# Redesigning a minibinder for an MmyB-like regulator

The target was an MmyB-like transcription regulator ligand binding domain-containing protein from Actinomycetes.

Target sequence: MLLDHAFDMLAWKPEMSRLLLDFDTVPDAPRNVMALCLLTPRFRDFYLDRERIMRIAVADLRAAWAAHPADAALAGLVRDLSRSPEFTRLWDLRDVRVNGRGRKPLRHPGVGQLAVDYEVLNPLQKPGLRLVVYPAADAASQSALDESARSLPAVPADGDLGETAGGAVQQRGRGAA

Starting binder sequence: SDEFLKKYGFDEPLPETYEEFLEKLNKAFSKLIEELEKIKKKYPGDKKVKEYIIGKLAYFALQVRVQLSELRNKLANQ

Here is the predicted structure of the unmutated complex.
């Protein structure tokens, strides 16, 4: 999943879209991972270790906000999230560095509990640009993710580039040949 | 492709530590982003170029995931 400096979702893997939200069925859903996680009620029970995961997320946002003091998108995002008491409490911890590495236990509505690992890459010339990778943490979680992908209706509108490139990133639309 | 793997260092032996691996991957990602931005700037708004860029990002992310899994297995066996 590729994010910009304000945590807007630029590109994402189809399984991750199915895991989090099918944006084709909820067009009004925020394309921002902070707003999705902190303001979207359907994801309240999704994270089994929510306190730790949200501490990591809010610390990342505070670090980005501090690095871009004049950025209107980040200021607007912090303002919008301030409607959440959970966000306000975590923001007031004033954490700016929390190790985001490691397992994220999830509750998937279709396949139950699974775990993913979490890693973030940042290019030197654009440190706000984030490549987030979510490998399955074990073979059982990989099987659960594969099963979840098969249980979706066969609507193959957006998956072409993933297959061409070895199947990693969801895109809006297919390339014109 | 073999050229892509060599260009971004995915054909090299895995580093001995997780921190050394992350540093290597961030340098490789920086190189990829520099090249993709040059292409995007040369052909602004081109749909085929946009899809090419996304395909390269997808393939890079796949290689990162494969090598992360390999390193985890290596370290778990130590």
């Amino acid at each position: 999943m590729l994010l910009d400096h304000a945590f807007d979702m630029l590109a994402w893997k189809p399984e991750m879209s199915r895991l989090l939200l099918d944006f084709d069925t909820v067009p009004d859903a925020p394309r921002n991972v902070m707003a999705l996680c902190l303001l979207t009620p359907r994801f309240r029970d999704f994270y089994l270790d929510r306190e730790r995961i949200m501490r990591i997320a809010v610390a990342d946002l505070r670090a980005a906000w501090a690095a871009h003091p004049a950025d209107a998108a980040l200021a607007g995002l912090v303002r919008d999230l301030s409607r959440s008491p959970e966000f306000t409490r975590l923001w007031d911890l004033r954490d700016v560095r929390v190790n985001g590495r490691g397992r994220k236990p999830l509750r998937h509505p279709g396949v139950g509990q699974l775990a993913v690992d979490y890693e973030v890459l940042n290019p030197l010339q654009k440190p706000g640009l984030r490549l987030v990778v979510y490998p399955a943490a074990d073979a059982a979680s990989q099987s659960a993710l594969d099963e979840s992908a098969r249980s979706l209706p066969a609507v193959p509108a957006d998956g072409d580039l993933g297959e061409t490139a070895g199947g990693a990133v969801q895109q809006r639309g297919r390339g014109a040949a | 492709s073999d050229e892509f793997l060599k260009k971004y260092g995915f054909d090299e032996p895995l580093p001995e530590t997780y921190e050394e691996f992350l540093e290597k991957l961030n340098k490789a990602f920086s190189k990829l982003i520099e090249e993709l931005e040059k292409i995007k700037k040369k052909y602004p708004g081109d749909k085929k170029v946009k899809e090419y860029i996304i395909g390269k990002l997808a393939y890079f992310a796949l290689q990162v995931r494969v090598q992360l899994s390999e390193l985890r297995n290596k370290l778990a066996n130590q």

All structures and effects on binding were computed predictions, not measurements.

## Round 1

The starting binder, the first parent sequence, received glutamate in place of Tyr18, valine in place of Phe29 and tryptophan in place of Tyr59. Our calculations indicated that these substitutions strongly disfavored complex formation, and they were discarded.

On binder helix 2, Tyr18 had hydrogen-bonded to target Glu119, while Phe29 covered a largely hydrophobic patch formed by target Leu121, Asn122, Pro123 and Leu131. Tyr59 had no steady contact. The variant could not be placed reliably, perhaps because both contacting rings were gone.

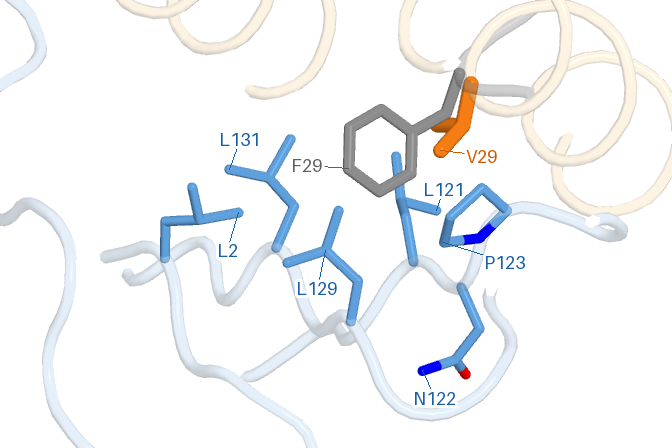
Valine (orange) in place of Phe29 (gray), laid onto the parent pose, with target residues including Leu121, Pro123 and Leu131 in blue. Each close-up shows one of several predicted models, with close polar atoms joined by dashes; some don't hold up in repeat predictions, and the text doesn't count them.

## Round 2

With glutamine in place of Asn26 and lysine in place of Arg72, predicted affinity went up. This variant became the parent sequence.

In a shifted pose, Gln26 preserved the hydrogen bond to the backbone of target Asn122. On binder helix 3, Lys72 kept the salt bridge to target Asp117, added packing against it, and lacked arginine's close approach to target Arg103. Reduced repulsion may have helped, although neither substitution was tested alone.

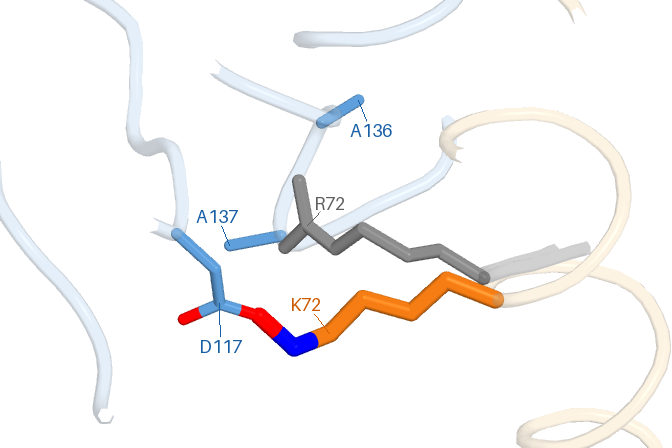
Lysine in place of Arg72 near target Asp117, Ala136 and Ala137, with the old binder laid onto the new pose.

## Round 3

This variant carried histidine in place of Leu25, aspartate in place of Gln26 and methionine in place of Tyr59. According to the prediction, it bound far worse than the parent sequence, which was retained.

Leu25 had rested against target Leu121, Gln26 had bonded to the target backbone, and Tyr59 had touched target Val155. No dependable complex emerged. Aspartate cannot normally donate a side-chain hydrogen bond as glutamine does, which offered one possible explanation.

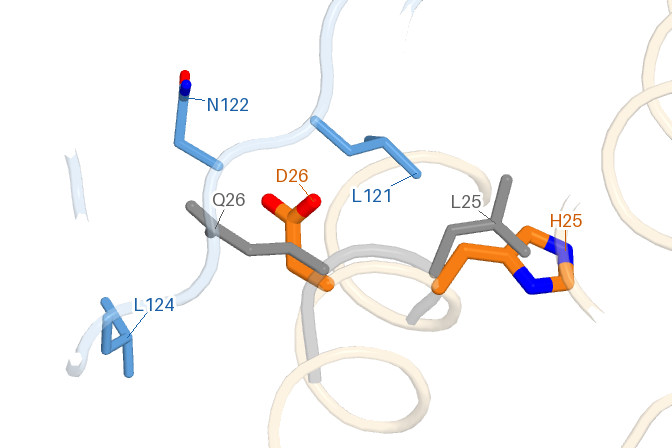
Aspartate in place of Gln26 and histidine in place of Leu25, laid onto the parent pose near target Leu121, Asn122 and Leu124.

## Round 4

Aspartate was put in place of Ser30, asparagine in place of Arg65 and isoleucine in place of Lys72. Our calculations indicated that this set strongly disfavored complex formation, so it was dropped.

Ser30 had hydrogen-bonded to the backbone of target Leu124, whereas Arg65 made only marginal contact. The new pose was uncertain, but isoleucine could not have maintained the salt bridge to target Asp117.

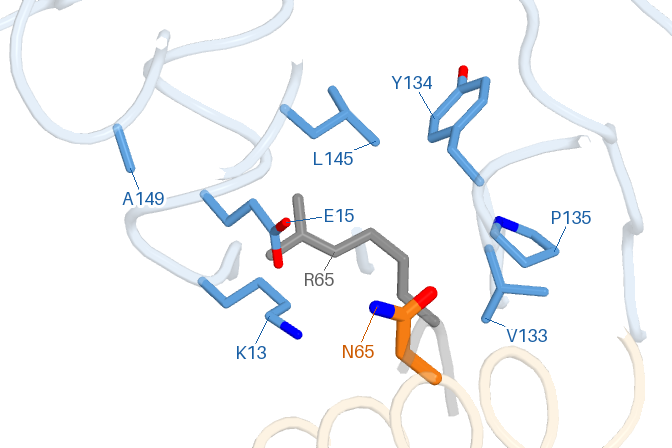
Asparagine in place of Arg65, with target residues including Glu15, Tyr134 and Pro135.

## Round 5

With tyrosine in place of Leu25 and aspartate in place of Glu34, predicted affinity went down. The parent sequence stood.

Asp34 gained a hydrogen bond to target Gln125, but Tyr25 only grazed target Leu121, against which leucine had packed. The pose shifted, and binder Tyr18 lost both its packing and its hydrogen bond with target Glu119. The bulky new ring may have displaced the helix.

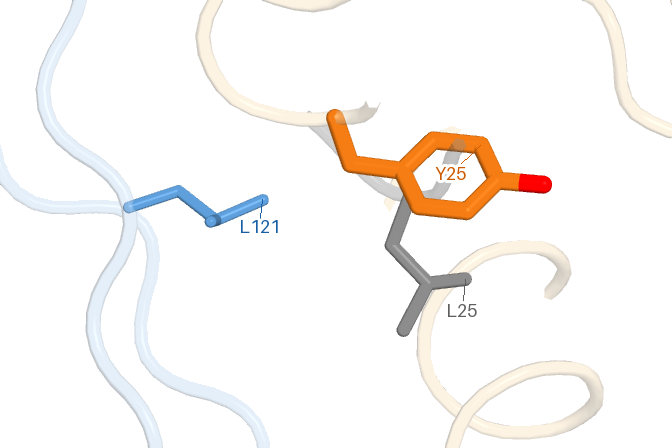
Tyrosine in place of Leu25 beside target Leu121.

## Round 6

The binder received glycine in place of Phe29, valine in place of Ile33 and glutamine in place of Leu68. It was predicted to bind far worse than the parent sequence and was set aside.

All three original residues had packed against the target: Phe29 on the hydrophobic patch, Ile33 on target Pro123, Gln125 and Leu129, and Leu68 on target Glu119 and Pro135. No credible pose was found. Glycine, which lacks a side chain and tends to destabilize helices, plausibly contributed.

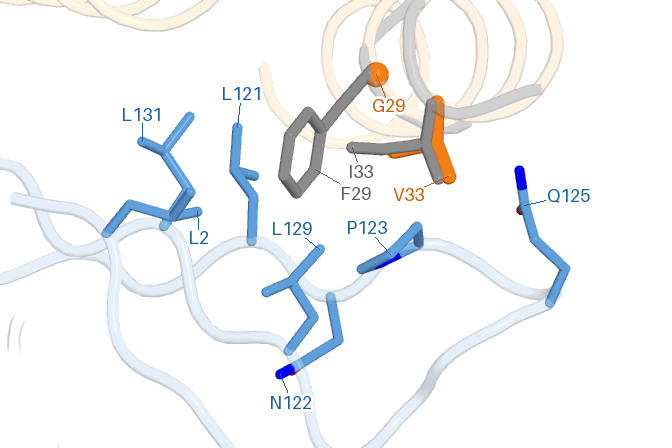
Glycine in place of Phe29 and valine in place of Ile33, laid onto the parent pose near target Leu121, Pro123, Gln125 and Leu131.

## Round 7

Leucine was introduced in place of Phe4, isoleucine in place of Phe29 and glutamine in place of Arg65. Our calculations indicated that complex formation was strongly disfavored, and none was kept.

Of the three, only Phe29 had made substantial target contact. Isoleucine is also hydrophobic, but it branches at the β-carbon and may have fitted the patch poorly. Without a trustworthy pose, this remained an inference.

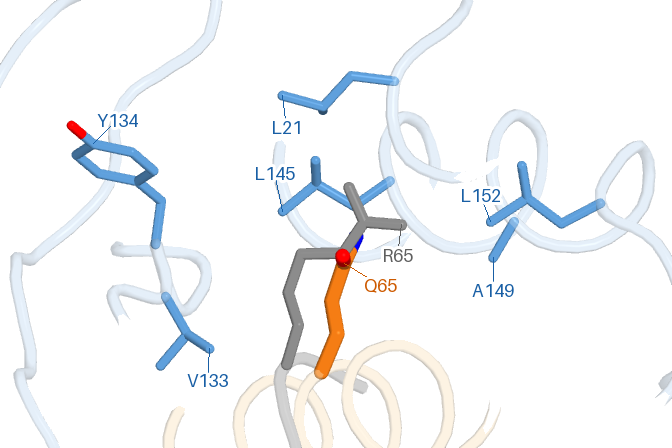
Glutamine in place of Arg65, laid onto the parent pose near target Val133, Tyr134 and Leu145.

## Round 8

With arginine in place of Lys56, glutamate in place of Gln63 and asparagine in place of Arg65, predicted affinity fell sharply. The parent sequence was unchanged.

The binder shifted, exchanging a salt bridge from Lys56 to target Asp158 for one from Glu63 to target Arg172, while Asn65 packed against target Pro135. These contacts did not explain so large a decline.

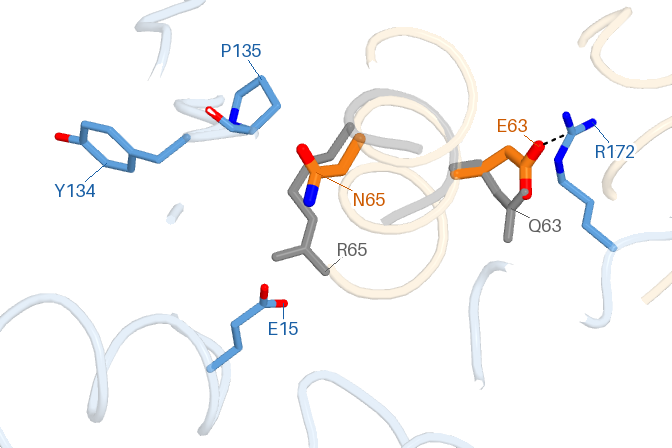
Asparagine in place of Arg65 and glutamate in place of Gln63 near target Pro135 and Arg172, with the old binder laid onto the new pose.

## Round 9

This variant had alanine in place of Leu25, asparagine in place of Ser30 and leucine in place of Ala58. According to the prediction, it bound far better than the parent sequence, which it replaced.

Ala58 had made no steady contact, but in the shifted pose Leu58 reached target Leu2, Ala11, Trp12, Lys13 and Val169. Asn30 kept serine's hydrogen bonds and added packing against target Leu124, and binder Arg65 gained a salt bridge to target Glu15. The nonpolar surface buried by Leu58 probably helped offset diminished packing at binder positions 25, 33, 60 and 64, although its contribution was not isolated.

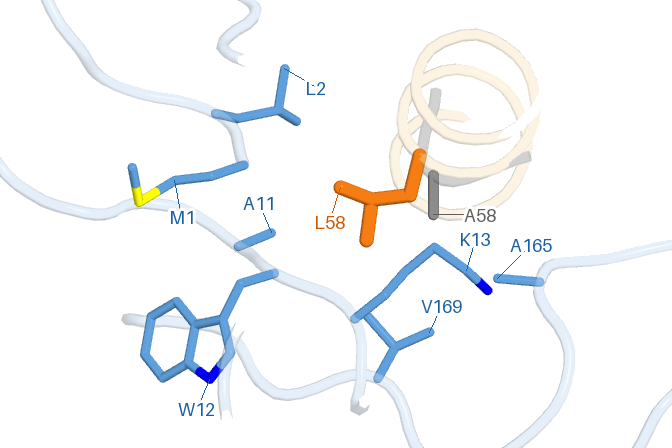
Leucine in place of Ala58 near target Leu2, Ala11, Trp12 and Lys13, with the old binder laid onto the new pose.

## Round 10

Our calculations indicated that tryptophan in place of Glu19, together with valine in place of Phe29, strongly disfavored complex formation. Both were discarded.

The variant had no well-defined pose. Tryptophan could not reproduce the salt bridge from Glu19 to target Arg101, and valine was probably too short to span target Leu121, Pro123 and Leu131.

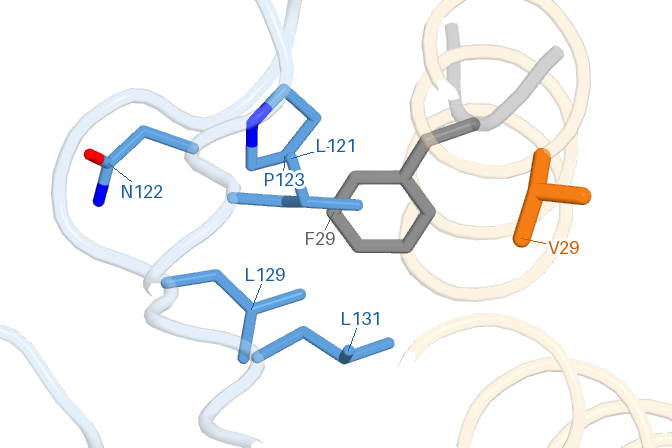
Valine in place of Phe29, laid onto the parent pose near target Leu121, Pro123 and Leu131.

## Round 11

With alanine in place of Gln26, asparagine in place of Glu34 and glutamine in place of Leu68, predicted affinity dropped steeply. The parent sequence was retained.

Glu34 had scarcely contacted the target. Alanine, however, removed the group bonding to the backbone of target Asn122, and glutamine made the position facing target Pro135 polar. Either could have mattered, but the modelled complex was too uncertain to tell.

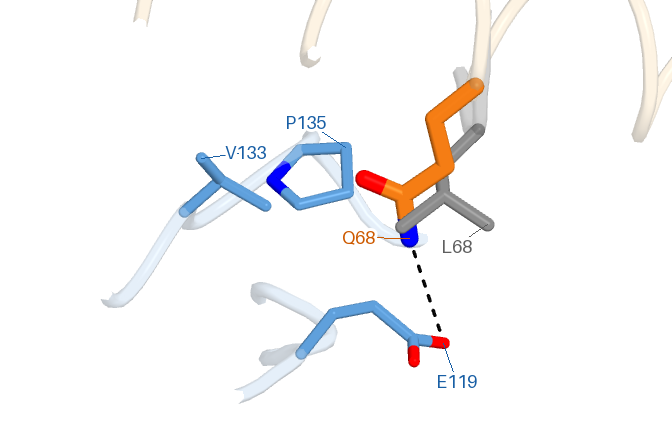
Glutamine in place of Leu68, with target Glu119, Val133 and Pro135.

## Round 12

The binder received leucine in place of Phe29, aspartate in place of Gly55 and aspartate in place of Leu62. It was predicted to bind better and became the parent sequence.

Leu29 still covered target Leu121, Pro123 and Leu131, suggesting that a ring was unnecessary. Binder Phe60 and Val64 regained packing against target Leu131 and Leu121, respectively, perhaps because leucine left more room. Asp55 made little contact. The gain came despite Asp62 lying near the like-charged target Glu15, and despite binder Glu19 losing its salt bridge.

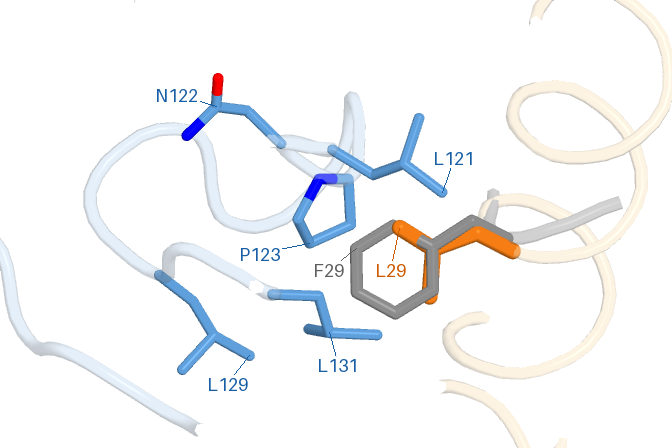
Leucine in place of Phe29, with target Leu121, Pro123 and Leu131.

## Round 13

Our calculations indicated that methionine in place of Ile33, with asparagine in place of Glu34, was roughly neutral toward complex formation. Neither was carried forward.

Met33 kept the packing against target Pro123 and Gln125 and extended to target Lys126, while position 34 remained peripheral. Binder Leu22 and Asn30 gained packing as Glu37 and Phe60 lost it, so the effects may have cancelled.

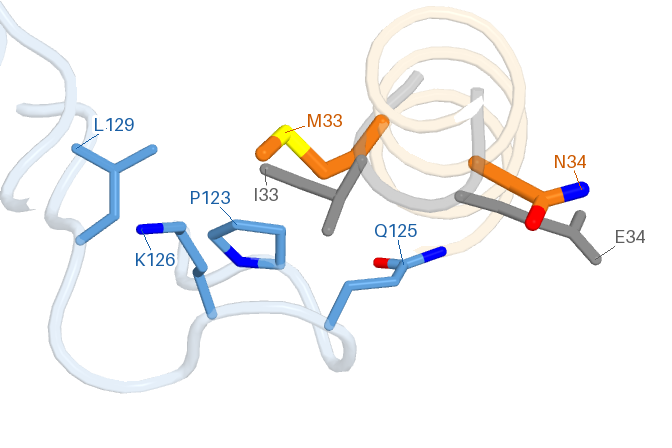
Methionine in place of Ile33 and asparagine in place of Glu34, with target Pro123, Gln125 and Lys126.

## Round 14

With threonine in place of Leu29, aspartate in place of Lys40 and valine in place of Phe60, predicted affinity went down. The variant was dropped.

Replacing Lys40 removed a positive charge near target Lys126, but Asp40 found no partner. Thr29 retained only target Leu121, and Val60 no longer reached target Leu131. Uncovering the hydrophobic patch apparently cost more than any electrostatic relief returned.

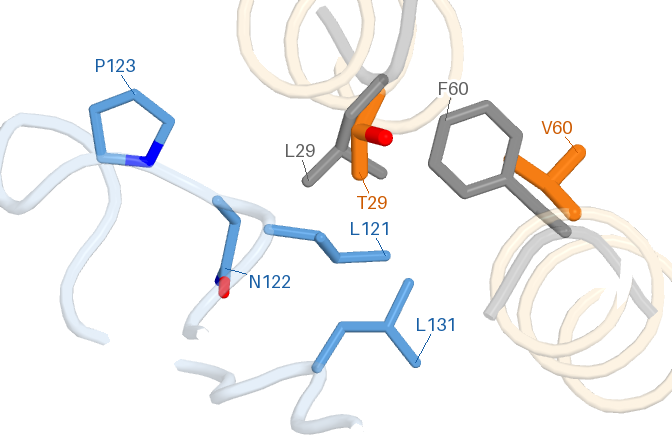
Threonine in place of Leu29 and valine in place of Phe60, with target Leu121, Pro123 and Leu131.

## Round 15

This variant carried valine in place of Ile33, glycine in place of Ala61 and alanine in place of Leu68. According to the prediction, it bound better than the parent sequence, and all three substitutions were adopted.

Val33 kept contact with target Pro123 and Gln125. Gly61 only brushed target Leu131, where alanine had packed, and Ala68 kept target Pro135 but lost target Glu119. Binder Leu58 additionally reached target Met1. Smaller side chains may have let the helices settle, although the contacts alone did not clearly explain the gain.

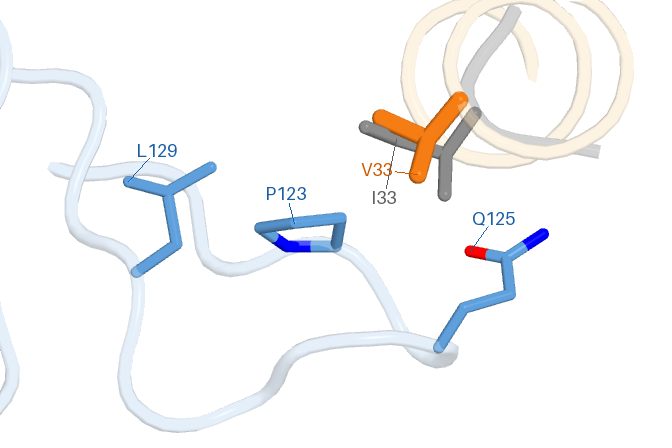
Valine in place of Ile33, with target Pro123, Gln125 and Leu129.

## Round 16

Asparagine was put in place of Gln26, alanine in place of Gly61 and alanine in place of Val64. Our calculations indicated that this combination disfavored complex formation, so the parent sequence stood.

Ala61 regained packing against target Leu131, but binder Phe60 lost it, and Ala64 hardly reached target Leu121. Asn26 missed the backbone hydrogen bond to target Asn122. Because asparagine had made that bond in the starting design, the required length probably depended on the pose.

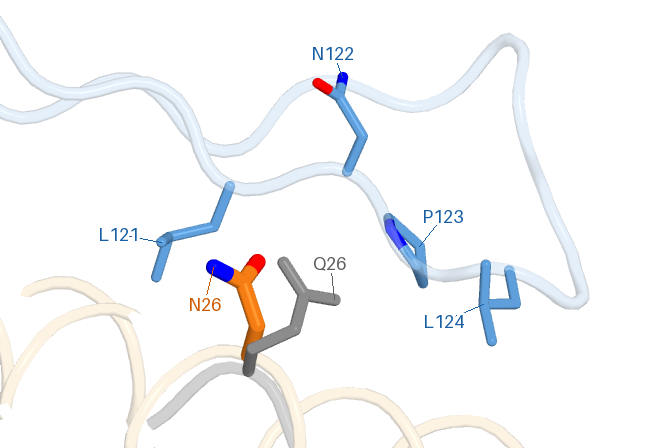
Asparagine in place of Gln26, with target Leu121, Asn122, Pro123 and Leu124.

## Round 17

With lysine in place of Ser1, methionine in place of Leu29 and isoleucine in place of Lys72, predicted affinity fell greatly. The substitutions were discarded.

Position 1 made no steady contact, and Met29 touched the same residues as leucine. Ile72 packed against target Asp117 and Ala137 but could form no salt bridge. That loss was the likeliest cause, although a cost from the more flexible methionine could not be excluded.

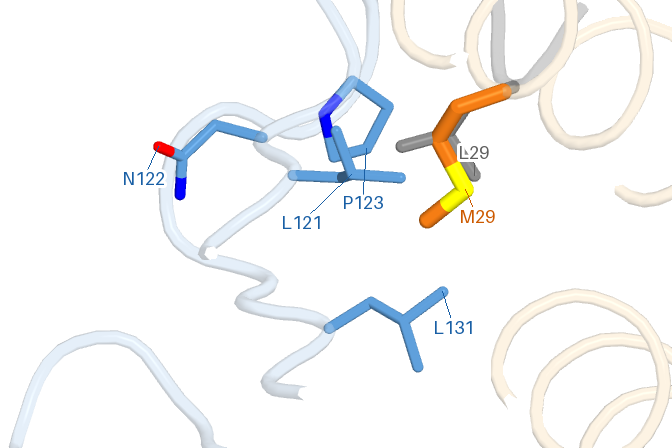
Methionine in place of Leu29, with target Leu121, Pro123 and Leu131.

## Round 18

The binder received aspartate in place of Lys56, phenylalanine in place of Gln63 and threonine in place of Ser69. It was predicted to bind worse than the parent sequence, which was kept.

Positions 56 and 63 had no steady target contact before or after, and Thr69 packed against target Gln142, which serine had only skimmed. The contacts left the decline unexplained.

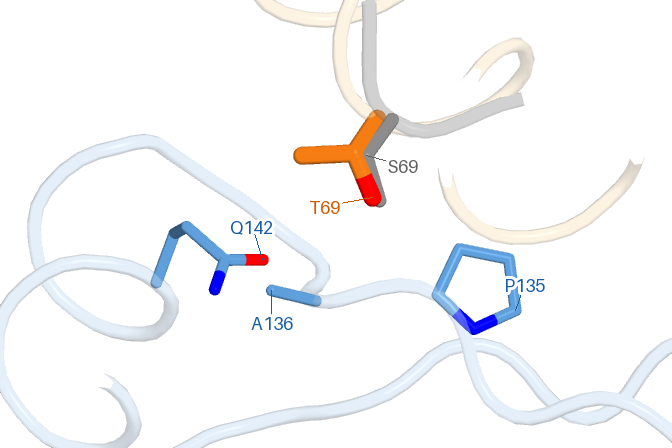
Threonine in place of Ser69, with target Pro135, Ala136 and Gln142.

## The resulting design

The variant from round 15 was the best overall. It had a confidently modelled interface and was predicted to bind far better than the starting design.

Final binder sequence: SDEFLKKYGFDEPLPETYEEFLEKAQKALNKLVEELEKIKKKYPGDKKVKEYIIDKLLYFGDQVRVQASELKNKLANQ

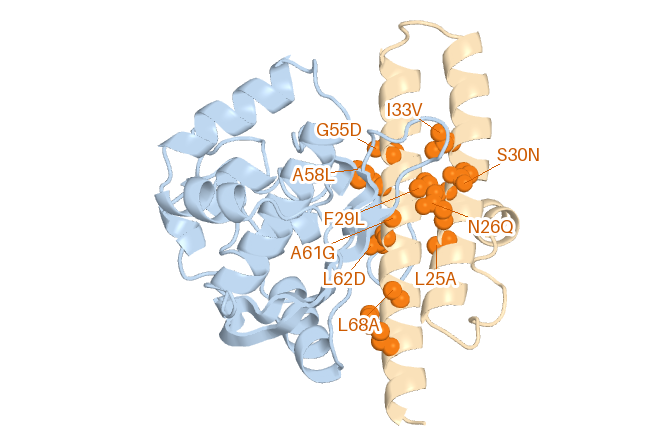
The whole final complex, with the target pale blue, the binder pale orange and side chains that differ from the start as orange spheres.

## What the target wants from a binder

Because substitutions came in groups, individual preferences were inferred. The predictions favored a hydrophobic center, with binder Leu29, Phe60 and Val64 covering target Leu121, Pro123 and Leu131, and binder Val33 alongside. They also favored leucine at position 58, reaching a second patch around target Leu2 and Trp12. Small residues suited binder positions 25, 61 and 68.

Around this center, the favored design had polar anchors: Tyr18 bonding to target Glu119, amides at positions 26 and 30 bonding to the backbone of target Asn122 and Leu124, Glu37 pairing with target Lys126, and Lys72 pairing with target Asp117. Binder Arg65 lay along target Val133, Tyr134 and Pro135.

The predictions disfavored variants with glycine or a β-branched residue at binder position 29, a ring at 25, glutamine at 68, an amide in place of Arg65, or isoleucine in place of the positively charged residue at 72.